The target was a BolA family transcriptional regulator from Pseudomonadota.

Target sequence: MSVIISAQAMDAALRQRLAPTRLEVIDESYQHAGHAGANDSGVGTHFRVRIAGPAFDGKTRVARHRLVYDALQDFIDQGVHAIAIEVL

Starting nanobody, numbered sequentially along the chain: QVQLQESGGGLVQPGGSLRLSCAASGFTLSDASNYWVRQAPEKGLEWVSTIESDGGKIYYKESVKGRFTVSRDNAKNTLYLQMNSLKPEDAAQYYCATLLILSDYESMYYRGQGTQVTVSS

Structure prediction before any mutation:
């Protein structure tokens, strides 16, 4: 059974795993409806994450971004099309 | 603006070969880490191979090593997966994916629409 990927679930996972001081997860899928091709339902496919916290202190550029994508791996495994990350 | 379009899937017999293509637009493939992943029915995404942005190091899932070859044609901005000696367990929807680091604090992950590979006698 397919699971619809939600911004709320991603938000909860990031808060649990990275303890951010600032976090916003935005479902931007509606901006891509009609342009993304097959399987773009207008929900649950394209996300933006804005995040800040002490977990990023002292890390290299690559390590900071990998930390966020690793924390979201199960959502990536569920088939999310796009994730934009902004480390604040 | 970023797009990844896979093609080249189809029906093959066990032991056959296919070459998958992933045409990229909106960014330069060699600036990003590029991945082939696949999904069989009722399974999660499975990593198949990686070609890294810096230095172009290539990694394969153990079960495909020696049978699959990833390559990149920078002039065509296209990623390829040459699949030889195909087995029934290789049947899946194949996706290319990319991780593009834009700056110290901005990055983007994209996965394409996929192309179907079916292996049946």
């Amino acid at each position: 059974m397919s699971v619809i990927i939600s911004a709320q679930a991603m938000d909860a996972a990031l808060r649990q795993r990275l303890a951010p001081t600032r976090l916003e997860v935005i479902d931007e899928s509606y901006q891509h409806a009609g342009h993304a091709g097959a399987n773009d339902s207008g929900v649950g496919t394209h996300f933006r994450v804005r995040i800040a916290g002490p977990a990023f202190d002292g890390k290299t550029r690559v390590a900071r971004h990998r930390l966020v994508y690793d924390a979201l791996q199960d959502f990536i495994d569920q088939g999310v099309h796009a994730i934009a990350i902004e480390v604040l | 603006q970023v797009q990844l379009q896979e093609s080249g899937g189809g029906l093959v017999q066990p032991g056959g070969s296919l070459r998958l293509s992933c045409a990229a637009s909106g960014f330069t493939l060699s600036d990003a880490s590029n991945y082939w992943v696949r999904q069989a029915p009722e399974k999660g995404l499975e990593w198949v191979s990686t070609i890294e942005s810096d230095g172009g190091k290539i990694y394969y899932k153990e079960s495909v090593k020696g049978r699959f070859t990833v390559s990149r044609d920078n002039a065509k901005n296209t990623l390829y997966l040459q699949m030889n000696s195909l087995k029934p367990e290789d049947a899946a929807q194949y996706y290319c994916a990319t991780l593009l680091i834009l700056s110290d604090y901005e990055s983007m992950y994209y996965r394409g629409q996929g192309t179907q590979v079916t292996v049946s006698s």

All structures and binding outcomes here were computed, not measured.

## Trial 1: S107K

The S107K variant was predicted to bind far more weakly than the starting sequence. In the binder's CDR3, Ser107 had hydrogen-bonded to target His65 and Tyr69 and paired with the backbone of Ile85. Lysine gave no reliable binding pose, suggesting that a long, charged side chain did not fit there.

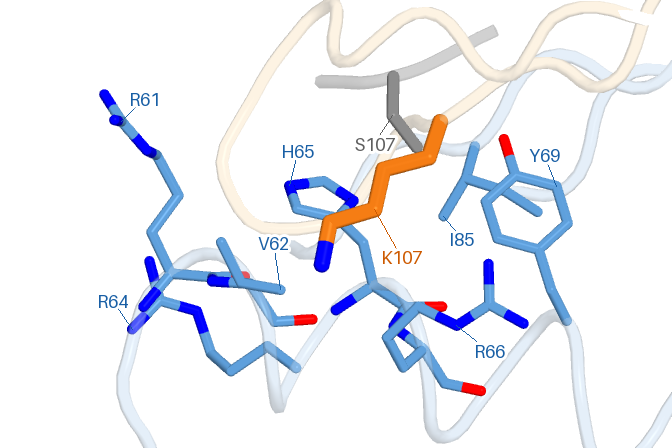
S107K laid onto the earlier pose near target His65, Tyr69 and Ile85, with the old side chain gray, the new one orange and target residues blue. Each close-up shows one of several predicted models, with close polar atoms joined by dashes; a bond that most other predictions lack is treated as absent in the text.

## Trial 2: L99F/Y105S

Variant L99F/Y105S was modelled as affinity-enhancing and became the parent sequence. Binder Phe99 reached target His65 as well as Tyr69, which leucine had already touched. Binder Ser105 gave up tyrosine's packing against target Val87 but kept the backbone hydrogen bond. The added ring at 99 may have helped, though neither substitution was tested alone.

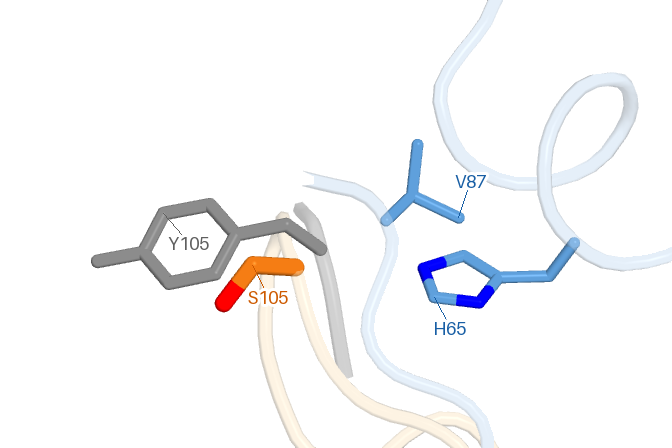
Y105S beside target His65 and Val87.

## Trial 3: S107T

Where S107T was made, predicted affinity slipped. Threonine still rested against target His65 and paired with Ile85, but lost serine's hydrogen bond to His65. Its extra methyl group probably kept the hydroxyl from lining up in a tight space.

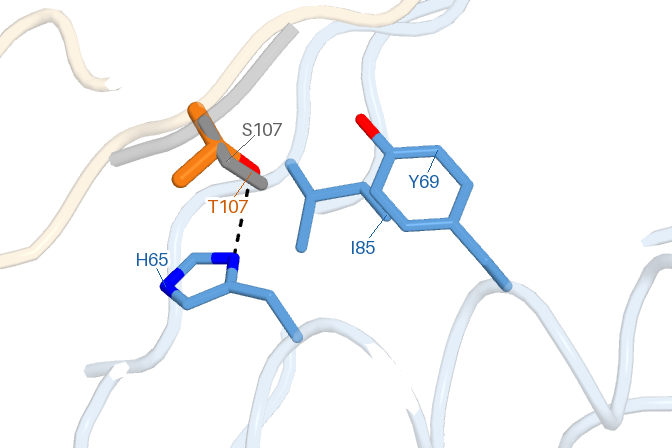
S107T with target His65, Tyr69 and Ile85.

## Trial 4: D104A/S105G

The computed result for D104A/S105G was poorer binding. Binder Ala104 lost aspartate's salt bridge to target Arg61, along with backbone hydrogen bonds to Arg64 and His65. Binder Gly105 stayed paired with target Val87. The lost contacts, a more flexible loop, or both could have been responsible.

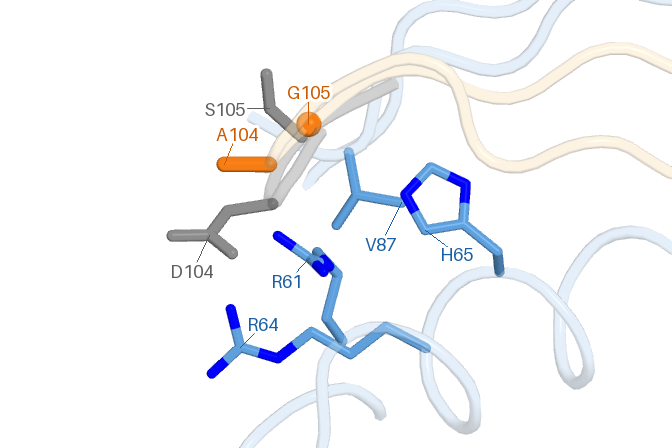
D104A/S105G near target Arg61, Arg64, His65 and Val87.

## Trial 5: Y35W/S107M

When the binder took on Y35W/S107M, its modelled engagement was severely impaired. Binder Tyr35, in CDR1, had hydrogen-bonded to target Arg66, and binder Ser107 to target His65. No dependable pose emerged, perhaps because both substitutions removed a hydroxyl and added bulk.

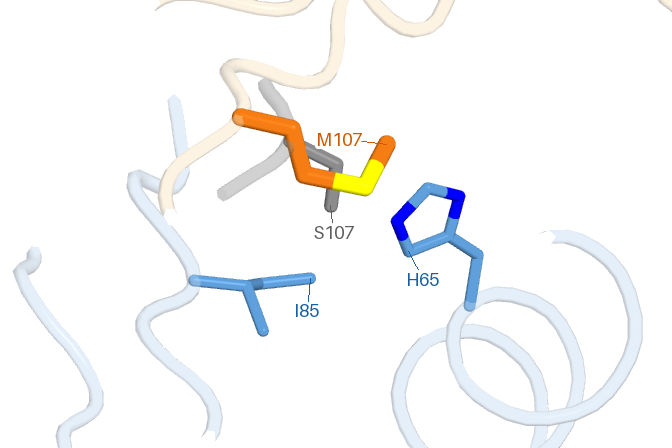
S107M beside target His65 and Ile85.

## Trial 6: F99Y/Y109W

In the F99Y/Y109W variant, the binder's predicted hold was weaker. Binder Tyr99 kept contact with target Tyr69 but lost His65. Binder Trp109 retained the packing against target Tyr69 and Ile76 and also reached Val80 and His81, so touching more of the target was not enough to improve this pair.

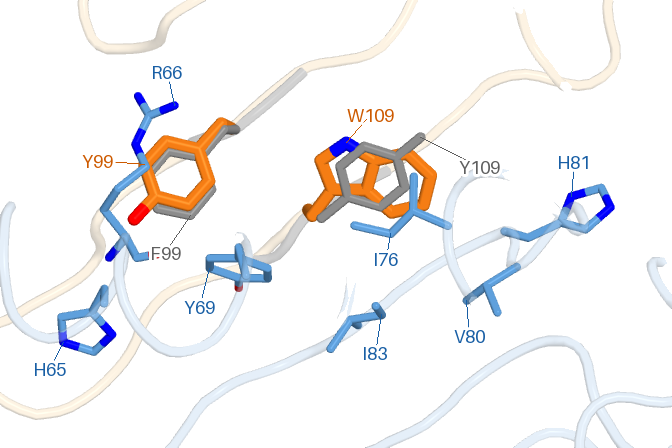
F99Y/Y109W among target His65, Tyr69, Ile76, Val80 and His81.

## Trial 7: I101F

The I101F variant was expected to bind more strongly and became the parent sequence, carrying L99F/Y105S forward. Binder Ile101 had lain against target Arg61 and Val62, and phenylalanine extended that contact to His65. Broader coverage of this helix apparently outweighed the loss of binder Asp104's backbone hydrogen bonds to target Arg64 and His65.

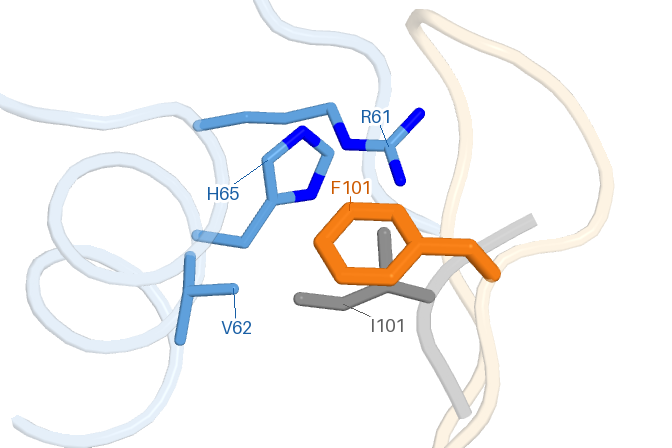
I101F with target Arg61, Val62 and His65.

## Trial 8: F99I/D104R

Variant F99I/D104R was modelled as sharply affinity-lowering. Binder Ile99 still met target Tyr69, but binder Arg104 only grazed target Arg61, where aspartate had formed a salt bridge. Repulsion between the arginines was a plausible cause, although F99I may have contributed.

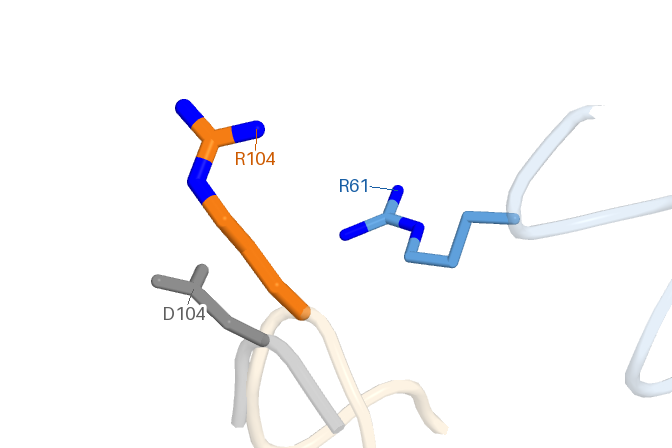
D104R beside target Arg61.

## Trial 9: D104E/Y109E

With D104E/Y109E, predicted affinity fell steeply. Binder Glu104 preserved the salt bridge to target Arg61. Binder Glu109 gained one to target Arg66 but lost tyrosine's contact with Ile76. A charge was probably a poor replacement for a ring on this hydrophobic patch, though the two effects were not separated.

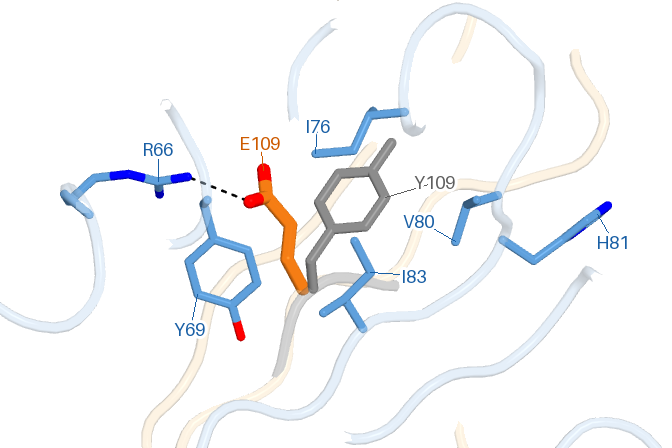
Y109E near target Arg66, Tyr69, Ile76 and Ile83.

## Trial 10: F99L/M108Q

For F99L/M108Q, the prediction was poorer binding. Binder Leu99 stayed against target Tyr69. Binder Gln108 touched target Ala84 but lacked the backbone hydrogen bond that methionine had made to Tyr69. That loss may have mattered, but the contacts did not single out either substitution.

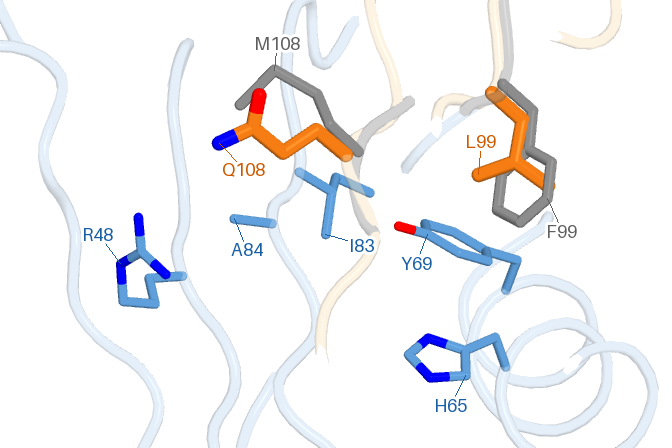
F99L/M108Q with target His65, Tyr69 and Ala84.

## Trial 11: D104N

With D104N in the binder, modelled engagement was roughly preserved, and the parent sequence was kept. Asparagine made little contact with target Arg61 and could not form aspartate's salt bridge. The bridge therefore seemed dispensable, at least with a polar residue of similar size in place.

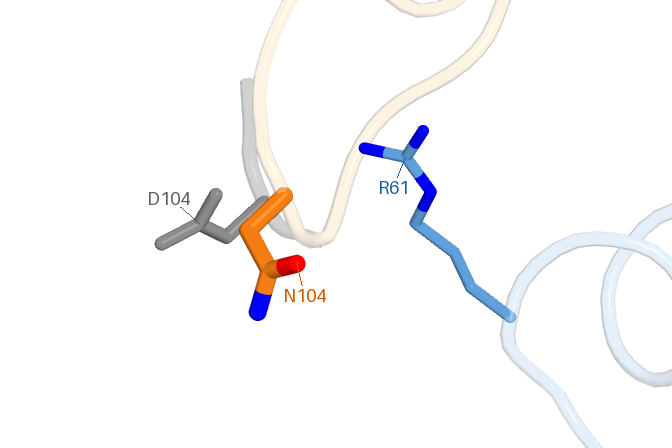
D104N beside target Arg61.

## Trial 12: F101A/M108Y

In the F101A/M108Y variant, the computed hold on the target was far weaker, and the binder could not be placed reliably. Alanine removed the ring that had covered target Arg61, Val62 and His65. Tyrosine added bulk where the backbone of binder Met108 had bonded to target Tyr69. Either could have disrupted the interface.

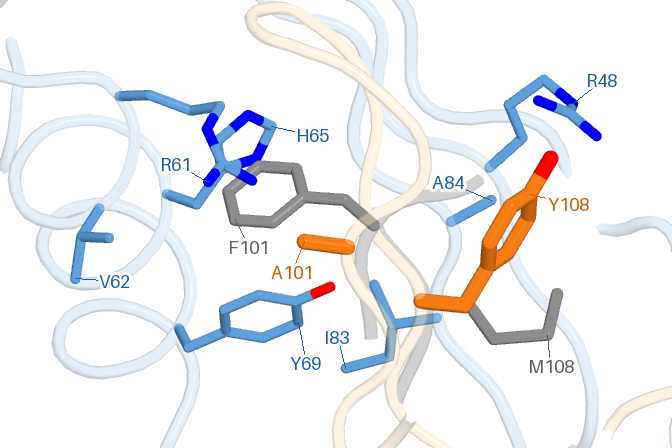
F101A/M108Y among target Arg61, Val62, His65, Tyr69 and Ala84.

## Trial 13: M108V/Y109L

The M108V/Y109L variant was predicted to bind more weakly than the parent sequence. Binder Val108 added contact with target Ala84, while binder Leu109 kept tyrosine's packing against target Tyr69 and Ile76 and its backbone pairing with Ile83. The contacts did not explain the decline.

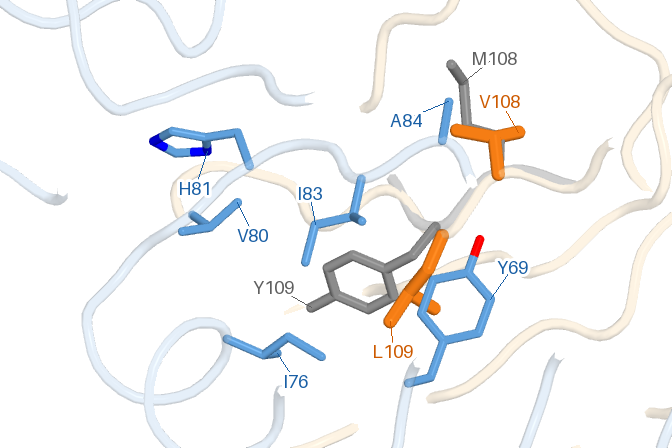
M108V/Y109L near target Tyr69, Ile76, Ile83 and Ala84.

## Trial 14: F101Y

Variant F101Y was computed to be affinity-lowering. Tyrosine covered target Arg61, Val62 and His65 as phenylalanine had, while binder Asp104 traded its salt bridge for backbone hydrogen bonds to target Arg64 and His65. Since D104N had tolerated losing that bridge, the cost more likely came from accommodating the new hydroxyl.

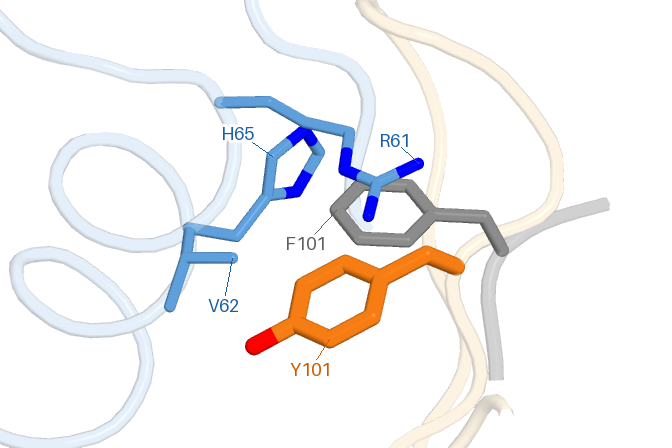
F101Y with target Arg61, Val62 and His65.

## Trial 15: F101V/S107N

Where F101V/S107N was made, predicted affinity dropped sharply, with no trustworthy pose. Valine offered less surface than phenylalanine to target Arg61, Val62 and His65. Asparagine may also have been too large to reproduce serine's hydrogen bonds to target His65 and Tyr69.

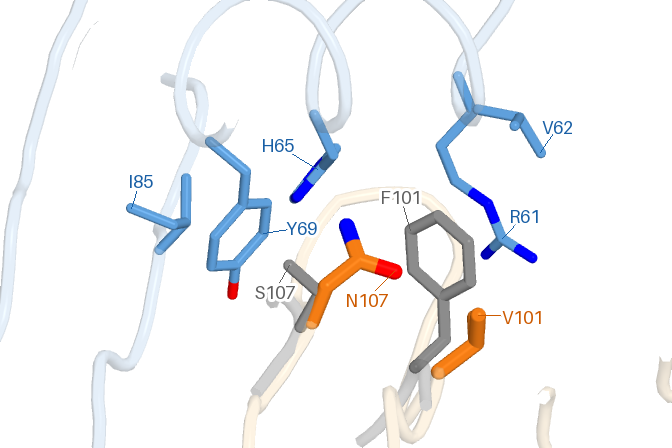
F101V/S107N laid onto the earlier pose near target Arg61, Val62, His65, Tyr69 and Ile85.

## Trial 16: M108V/Y109V

The modelled result for M108V/Y109V was poorer binding. Binder Val108 again touched target Ala84. Binder Val109 kept contact with target Tyr69 and Ile83 but lost the packing against Ile76 and the backbone hydrogen bond to Tyr69. Valine was probably too short to span the patch, although M108V could have shared the cost.

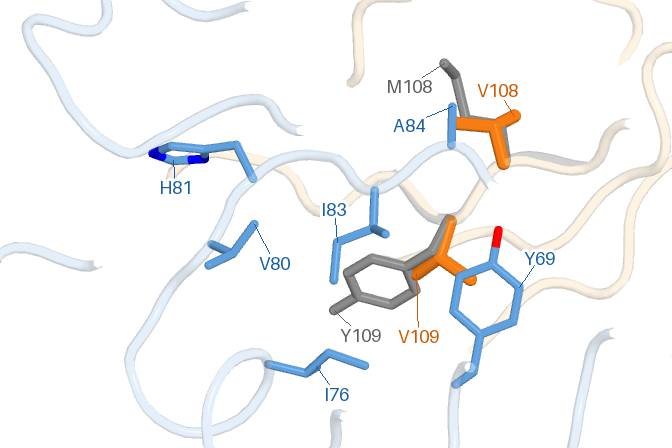
M108V/Y109V near target Tyr69, Ile76, Ile83 and Ala84.

## Trial 17: F99L/S105I

When the binder took on F99L/S105I, its predicted engagement was enhanced, and the variant became the parent sequence. Binder Leu99 met target His65 and Tyr69. Binder Ile105 lay against target Ala84 and Glu86, and its backbone paired with Ile85 where serine's had paired with Val87.

The pose shifted, moving CDR3 two residues along the target strand. In CDR1, Ser33 reached target Val62, while binder Tyr35 packed against target Arg66 and hydrogen-bonded to Asp70. Binder Glu106 lost a salt bridge to target Arg48 but escaped the like charge of Glu86. Isoleucine suits β-strands and may have favored this arrangement, though it was not tested alone.

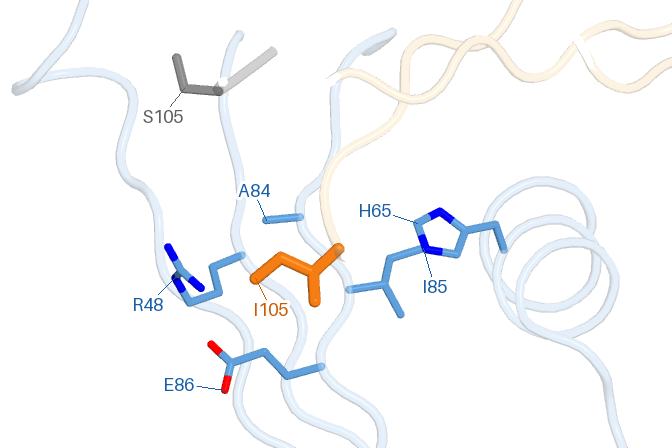
S105I near target Ala84, Ile85 and Glu86, with the old binder laid onto the new pose.

## The best design

The trial 17 variant was the best overall and was predicted to bind far better than the start. With position 99 back to leucine, its net substitutions were I101F/Y105I.

Final sequence: QVQLQESGGGLVQPGGSLRLSCAASGFTLSDASNYWVRQAPEKGLEWVSTIESDGGKIYYKESVKGRFTVSRDNAKNTLYLQMNSLKPEDAAQYYCATLLFLSDIESMYYRGQGTQVTVSS

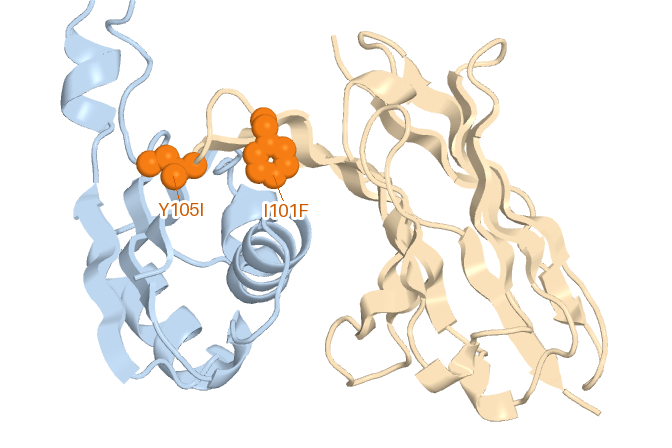
The whole final complex, with the target pale blue, the binder pale orange and side chains that differ from the start as orange spheres.

## What the predictions favored

The predictions favored a CDR3 whose backbone paired with the target at His81, Ile83 and Ile85 while its side chains covered the neighboring helix. Binder position 101 did best with phenylalanine over target Arg61, Val62 and His65. Position 107 suited a small serine bonding to target His65 and Tyr69, and position 109 a tyrosine across target Tyr69 and Ile76. Hydrophobic Leu99 and Ile105 completed the best binder's core contacts, although the evidence for positions 99, 105 and 109 came only from paired substitutions.

The clearest things to avoid in the binder were anything larger than serine at 107 and an added hydroxyl at 101. Paired substitutions also argued against small residues at 101, arginine at 104, and replacing Met108 or Tyr109. Position 104, facing target Arg61, accepted either aspartate or asparagine.